User: The target is the 3-mercaptopyruvate sulfurtransferase SseA from Bacillales.

Target sequence: MQDVQQASASGSVVLIDSRYARRYAGLEEPIDAKAGHIPGAVNYFWKDVLNADGRWSGVDALEERFVKLGKDDAIIVYCGSGVSACPNVIALEEAGYTNVKLYSGSWSDWISYEENAVAIGNAEAHKDV

Starting minibinder: SEYERFRRRLNEVVKRLIKLEEEGYEDPEEARRLKEEFESLMYELRRLRKNGKPYRDYFIDSR

Predicted structure:
Amino acid sequence: MQDVQQASASGSVVLIDSRYARRYAGLEEPIDAKAGHIPGAVNYFWKDVLNADGRWSGVDALEERFVKLGKDDAIIVYCGSGVSACPNVIALEEAGYTNVKLYSGSWSDWISYEENAVAIGNAEAHKDV
Amino acid sequence: SEYERFRRRLNEVVKRLIKLEEEGYEDPEEARRLKEEFESLMYELRRLRKNGKPYRDYFIDSR
Repeated sequence: MQDVQQASASGSVVLIDSRYARRYAGLEEPIDAKAGHIPGAVNYFWKDVLNADGRWSGVDALEERFVKLGKDDAIIVYCGSGVSACPNVIALEEAGYTNVKLYSGSWSDWISYEENAVAIGNAEAHKDV
Repeated sequence: SEYERFRRRLNEVVKRLIKLEEEGYEDPEEARRLKEEFESLMYELRRLRKNGKPYRDYFIDSR
């Protein structure tokens, strides 16, 4: 958790929220006590690694999906409770990103600490407009 | 190929993990075993890639 707090505060590590966009934005929270996302996190919904027929996207599609991320970036992926972030880990590795970790406590753990801030909205892109 | 077999098993492991999460982790020992298998499969897939470097410590704990 301290690694994630540092990533959120510094912006030097890419935080990826793997949850549905409405949960990320703070518009909907059917599961956890607080809505929103970890400050600084960008949203890549985990189901979007699949194409329309439900099979995994090819490497070229995955590279395009993550094109705004630097190949040498340190990346931490999370979700609601720790396992639906796994598809993003696999997809990032297949697209050639090699410094990827998963915050296993995810959003549920983050919000359990009063000192941890929350963010809302869709504006937190890793790169420019 | 060996890569394709591991990659297919990885899909199954992830599908099972997601299902366990939806069920509220009724079997936390199975979830732990599957997370360890996930790390082992990711290690093997890296080893089989050209110029890949094996790596397995994917999960950051809550501390």

Expert: The structures and the direction of every binding change here are computed predictions, unconfirmed by measurement.

User: What does M42K do to the binder?

Expert: It is predicted to impair binding severely. Met42, on the binder's second helix, rests against target Ile90 and Glu93, and with lysine no reliable complex emerges. A charged tip is probably hard to accommodate where methionine covers a hydrophobic surface. The starting design remains the parent sequence.

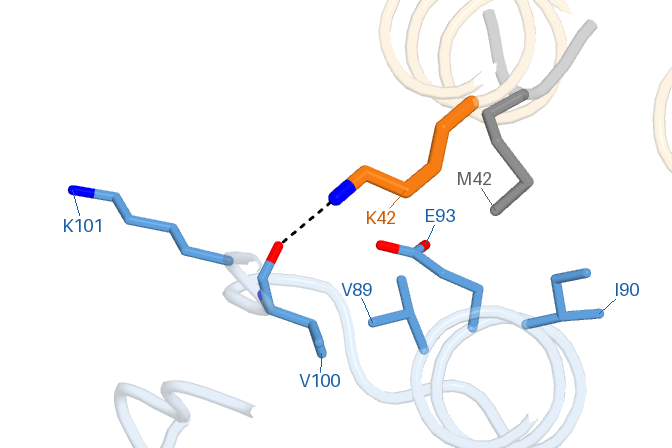
M42K near target Val89, Ile90 and Glu93, with the old side chain gray, the new one orange and target residues blue. Here and below, any dashes link polar atoms that lie close in one sampled model; the description keeps to bonds found in a majority of the models.

User: And R49K, further along that helix?

Expert: Predicted binding is essentially unchanged. Arg49 lies against target Glu93 and forms a salt bridge with it, whereas lysine only grazes it. That bridge seems dispensable, perhaps because binder Arg46 also pairs with Glu93. The swap is not kept.

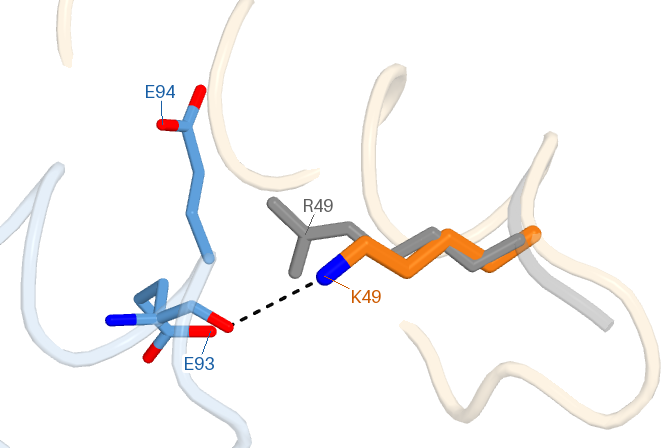
R49K with target Glu93 and Glu94.

User: What about D61Y, in the binder's tail?

Expert: This mutant is about level with the parent sequence in predicted binding, and is set aside. Asp61 makes a backbone hydrogen bond with target Met1. Tyrosine leans on target Ser104 instead, while binder Ile60 loses a backbone hydrogen bond to that serine. The gain and losses may cancel.

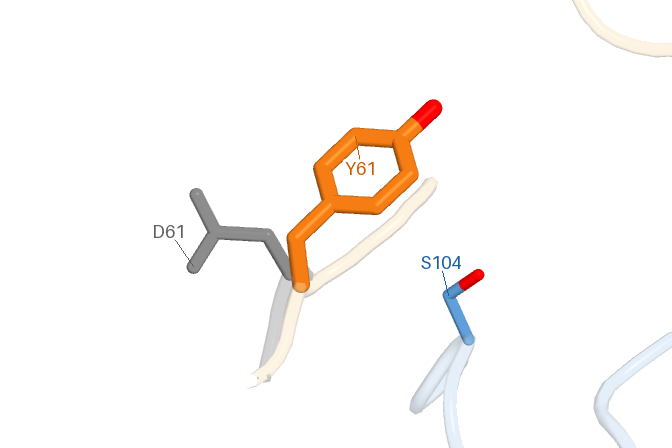
D61Y beside target Ser104.

User: Suppose R7Y and F59L go in together?

Expert: The pair makes a far poorer predicted binder. Arg7, on the first helix, touches target Trp56 and forms a salt bridge with Glu94, while Phe59 in the tail contacts target Cys86 and Leu102. The mutant cannot be placed with confidence. Losing the charge or the aromatic ring could be responsible, but the two effects cannot be separated.

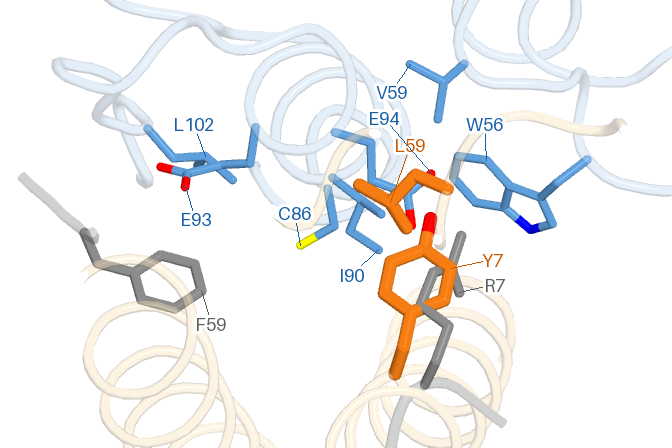
R7Y and F59L with target residues including Trp56, Cys86, Glu94 and Leu102.

User: How does N51R fare?

Expert: It is predicted to improve binding, and this mutant becomes the parent sequence. Asn51, in the loop after the second helix, has no steady partner, and arginine only brushes target Glu94, Gly96 and Thr98. Further along, however, binder Tyr55 now meets target Lys101, and binder Asp57 forms a salt bridge with that lysine. The benefit may come from a better seated loop, plus positive charge near an acidic patch.

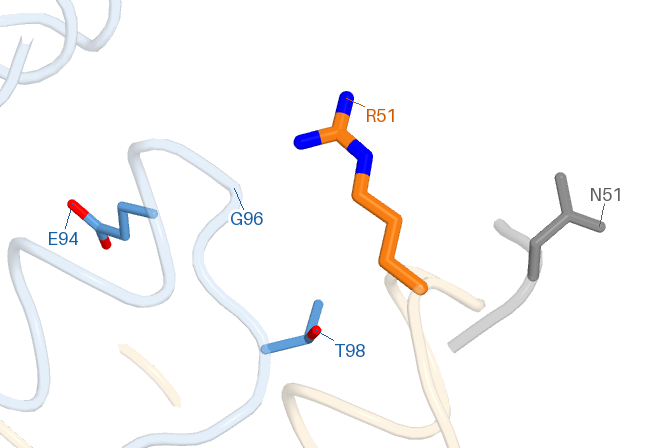
N51R with target Glu94, Gly96 and Thr98.

User: With Arg51 in place, what does Y55R do?

Expert: It makes no appreciable difference to predicted binding, so Tyr55 stays. Both side chains hydrogen-bond to the backbone of target Val100. Arginine adds a salt bridge with target Glu93, but puts positive charge near Lys101, where tyrosine rested, and binder Arg49 loses its packing against Glu93. Attraction and repulsion plausibly offset each other.

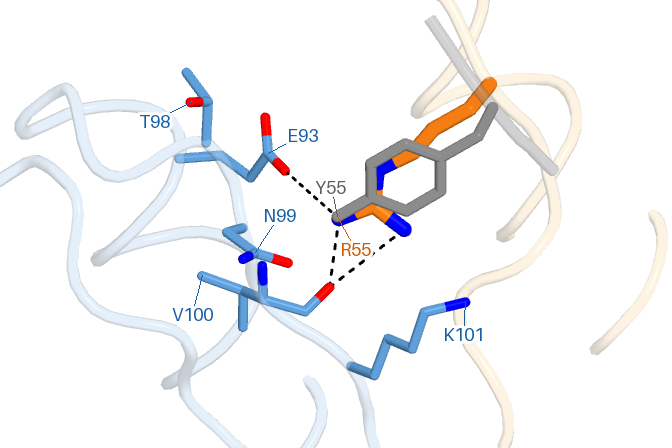
Y55R with target Glu93, Val100 and Lys101.

User: What happens with Y58D and S62P?

Expert: Together they are predicted to impair binding greatly. Tyr58 contacts target Val89, hydrogen-bonds to Glu93 and pairs its backbone with Leu102; aspartate holds no lasting contact. Ser62 touches target Asp109, while proline ends up at Trp56. The binder moves, and its Arg7 and Asn11 lose their contacts with Trp56. The tail appears to have lost its anchoring, though this mutant cannot apportion the blame.

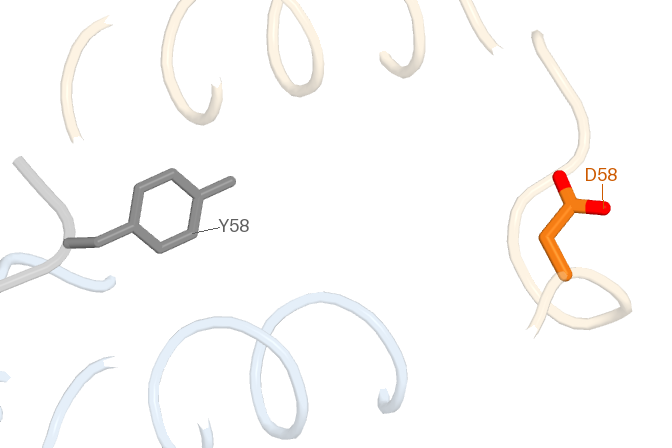
Y58D, with no target residue close enough to be drawn.

User: And M42W combined with G52P?

Expert: This is a much poorer predicted binder, with no dependable binding arrangement. In the parent sequence, Met42 fits against target Val89, Ile90 and Glu93, and Gly52 just reaches target Thr98. Tryptophan adds bulk and proline restricts a flexible loop, so either could disturb the fit.

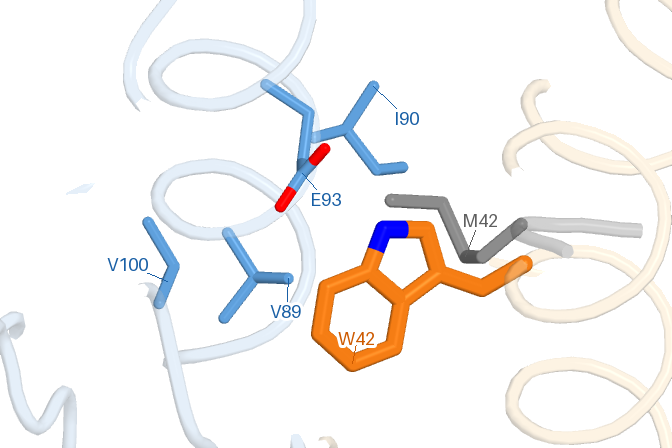
M42W with target Val89, Ile90, Glu93 and Val100.

User: What about E39I, on the second helix?

Expert: Predicted binding is sharply impaired, and no trustworthy complex forms in the model. Glu39 has no consistent contact with the target, so the contacts do not explain this result.

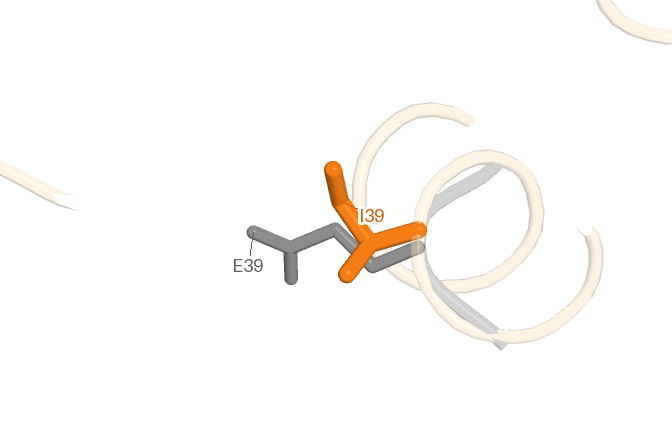
E39I, with no target residue near enough to be shown.

User: What does M42W do by itself?

Expert: Alone, it is predicted to impair binding heavily. Tryptophan keeps methionine's contacts with target Val89 and Glu93, reaches Val100 and hydrogen-bonds to Glu93, but loses Ile90. The binder is displaced, breaking the contacts of its Arg7 and Asn11 with target Trp56 and of its Val14 with Cys86. The ring seems to fit badly among its present neighbors, and the earlier double mutant does not need G52P to explain its result.

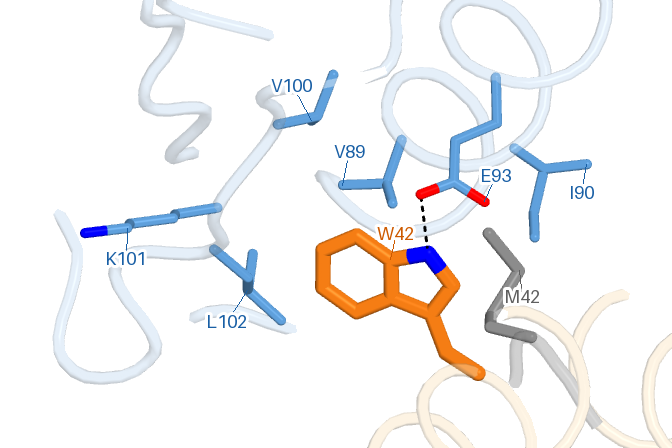
M42W with target Val89, Ile90, Glu93, Val100 and Leu102.

User: And Y58D by itself?

Expert: It is a poorer predicted binder, though less drastically so than with S62P. Aspartate gives up tyrosine's contacts with target Val89, Glu93 and Leu102, and only skims Gly54 and Arg55. As the binder repositions, its Met42 leaves target Ile90 and its Arg46 leaves Thr98. A short acid probably cannot replace a ring beside hydrophobic Val89 and acidic Glu93.

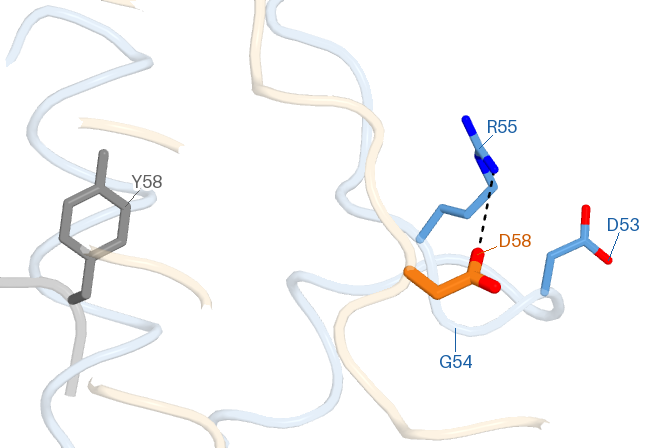
Y58D with target Asp53, Gly54 and Arg55.

User: How do G52H and Y55L do together?

Expert: They are predicted to impair binding considerably, leaving the binder's placement uncertain. Gly52 has only a glancing contact with target Thr98, while Tyr55 touches target Lys101 and hydrogen-bonds to the Val100 backbone. Leucine's side chain cannot make that bond, and histidine may strain a loop suited to glycine. Neither swap is isolated.

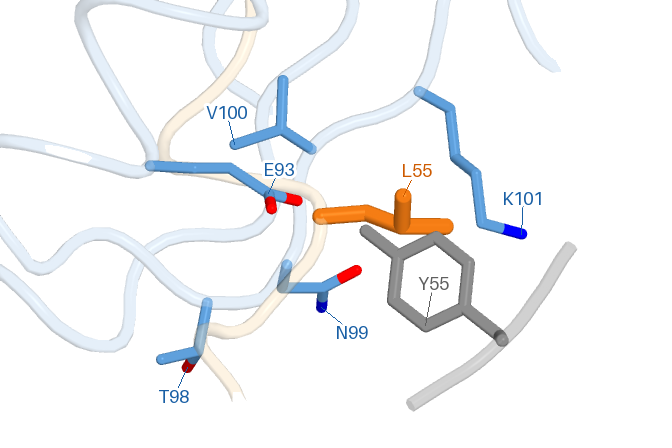
Y55L with target Glu93, Val100 and Lys101.

User: What about reversing a charge with R46E?

Expert: The result is a far poorer predicted binder. Arg46, on the second helix, forms a salt bridge with target Glu93, touches Thr98 and hydrogen-bonds to its backbone. With glutamate, the model finds no convincing complex. It probably both forfeits those bonds and repels Glu93.

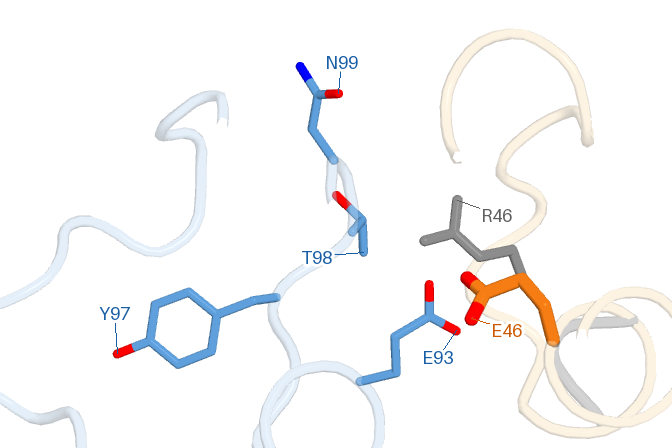
R46E with target Glu93, Tyr97, Thr98 and Asn99.

User: And Y55K with D61P?

Expert: These swaps are predicted to impair binding badly, and the docking becomes unreliable. Tyr55's contacts with target Val100 and Lys101 are at stake, as are Asp61's hydrogen bonds with target Met1 and Ser104. Proline lacks a backbone NH, and lysine could repel Lys101. Yet arginine at 55 and tyrosine at 61 are each tolerated, so the cause stays open.

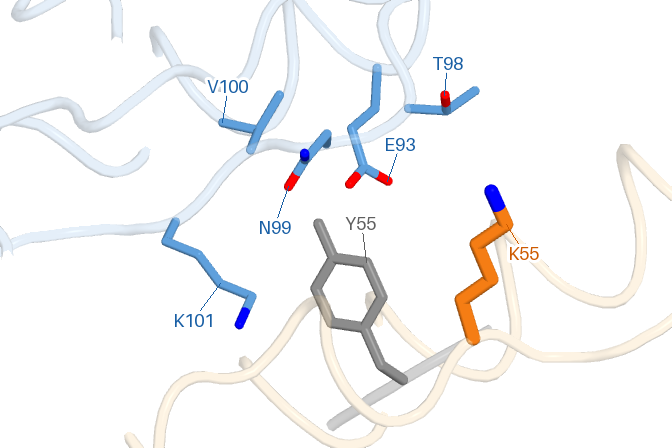
Y55K with target Glu93, Val100 and Lys101.

User: What comes of L10T and F38V?

Expert: Predicted binding suffers a large impairment. On the first helix, Thr10 still touches target Ile90, as leucine does. On the second, Phe38 covers target Cys86, Val89 and Ile90, but valine reaches only Cys86. The binder slides, and its Glu21 loses a hydrogen bond to target Ser81. Two smaller, branched residues, both less suited to helices, may leave this hydrophobic patch underfilled.

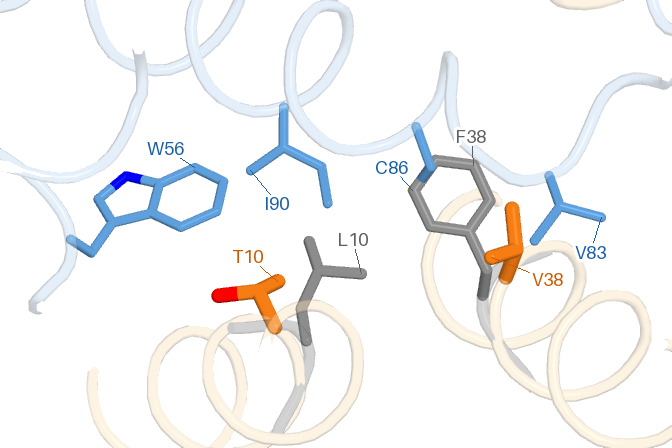
L10T and F38V with target Trp56, Val83, Cys86 and Ile90.

User: What about V14K and L17T, both on the first helix?

Expert: This mutant is a poorer predicted binder. Val14 sits against target Cys86 and Pro87, and Leu17 against target Val83. In a shifted complex, Lys14 lies along target Leu50 and Trp56 and hydrogen-bonds to the Gly54 backbone, while Thr17 meets target Trp46. Binder Glu21 loses target Ser81 and Val83. Polar side chains seem a poor trade on this largely nonpolar face, though their separate effects are unknown.

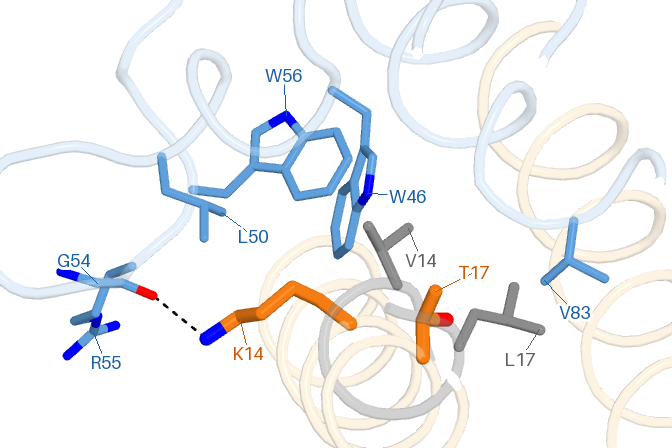
V14K and L17T with target Trp46, Leu50, Gly54, Trp56 and Val83.

User: And E21L with F38L?

Expert: Predicted binding stays about the same, so neither swap is adopted here. Glu21, on the first helix, contacts target Ser81 and Val83, whereas leucine meets Trp46. Leu38 retains target Cys86 but not Val89 or Ile90. The binder settles differently, with its Tyr3 hydrogen-bonding to target Glu94 and its Arg7 to the backbone of Trp56 and Ser57. These gains may balance the losses.

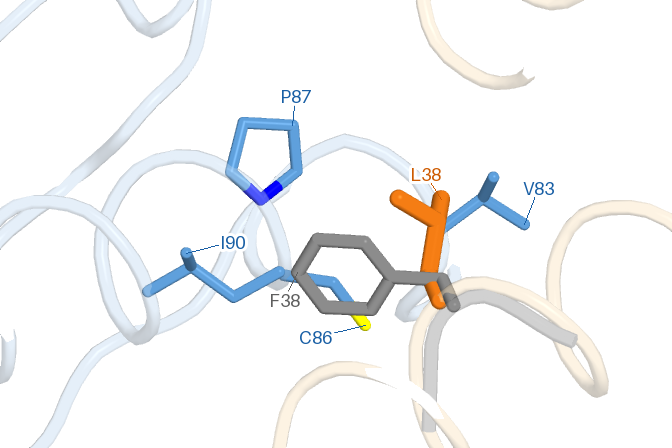
F38L with target Val83, Cys86, Pro87 and Ile90.

User: What happens when F38L is paired with M42W?

Expert: The combination is predicted to improve binding and becomes the parent sequence. Leu38 touches target Cys86 and Ile90, giving up Val89. Trp42 keeps all of methionine's partners, target Val89, Ile90 and Glu93, and adds Leu102. The binder again shifts, gaining the same Tyr3 and Arg7 hydrogen bonds. Since M42W alone is predicted to be very damaging, the smaller leucine one helical turn away probably makes room for the ring.

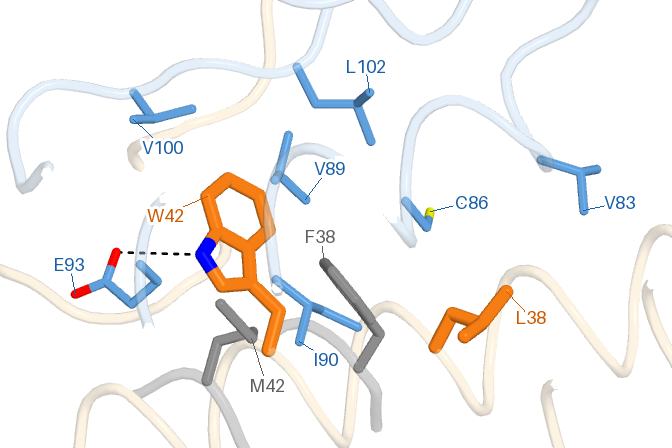
F38L and M42W with target Cys86, Val89, Ile90, Glu93 and Leu102.

User: Which design comes out best overall?

Expert: The one carrying F38L, M42W and N51R. It is a far better predicted binder than the start, with a confidently modelled interface.

Final sequence: SEYERFRRRLNEVVKRLIKLEEEGYEDPEEARRLKEELESLWYELRRLRKRGKPYRDYFIDSR

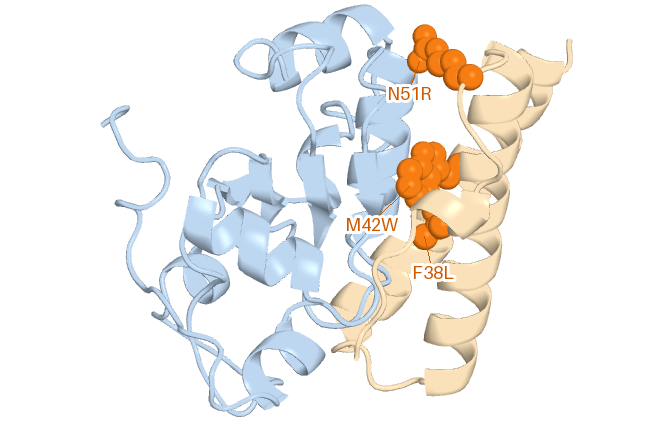
The final complex, with the target pale blue, the binder pale orange and the changed side chains as orange spheres.

User: What does this target want from a binder?

Expert: The predictions favor hydrophobic cover for target Cys86, Val89, Ile90 and Leu102, with binder positions 38 and 42 chosen as a pair. Phenylalanine with methionine fits, and leucine with tryptophan does better. On the first helix, they favor nonpolar residues at 10, 14, 17 and 18, which in the final model face target Trp46, Leu50, Trp56, Pro87 and Ile90.

Around target Glu93 and Glu94, they favor positive charge. In the final model, binder Arg7 pairs with Glu94, Arg51 pairs with Glu93, and Arg46 lies against Glu93; position 49 tolerates lysine. In the tail, they favor keeping Tyr58, with it and Ile60 bonding through their backbones to target Leu102.

They disfavor acids at binder positions 46 and 58, lysine at 42, tryptophan at 42 alongside Phe38, and, for unclear reasons, isoleucine at 39. Shrinking 10 and 38 together or making 14 and 17 polar also fares poorly. So does every mutant with a new proline in the loop or tail, although each carries a second swap.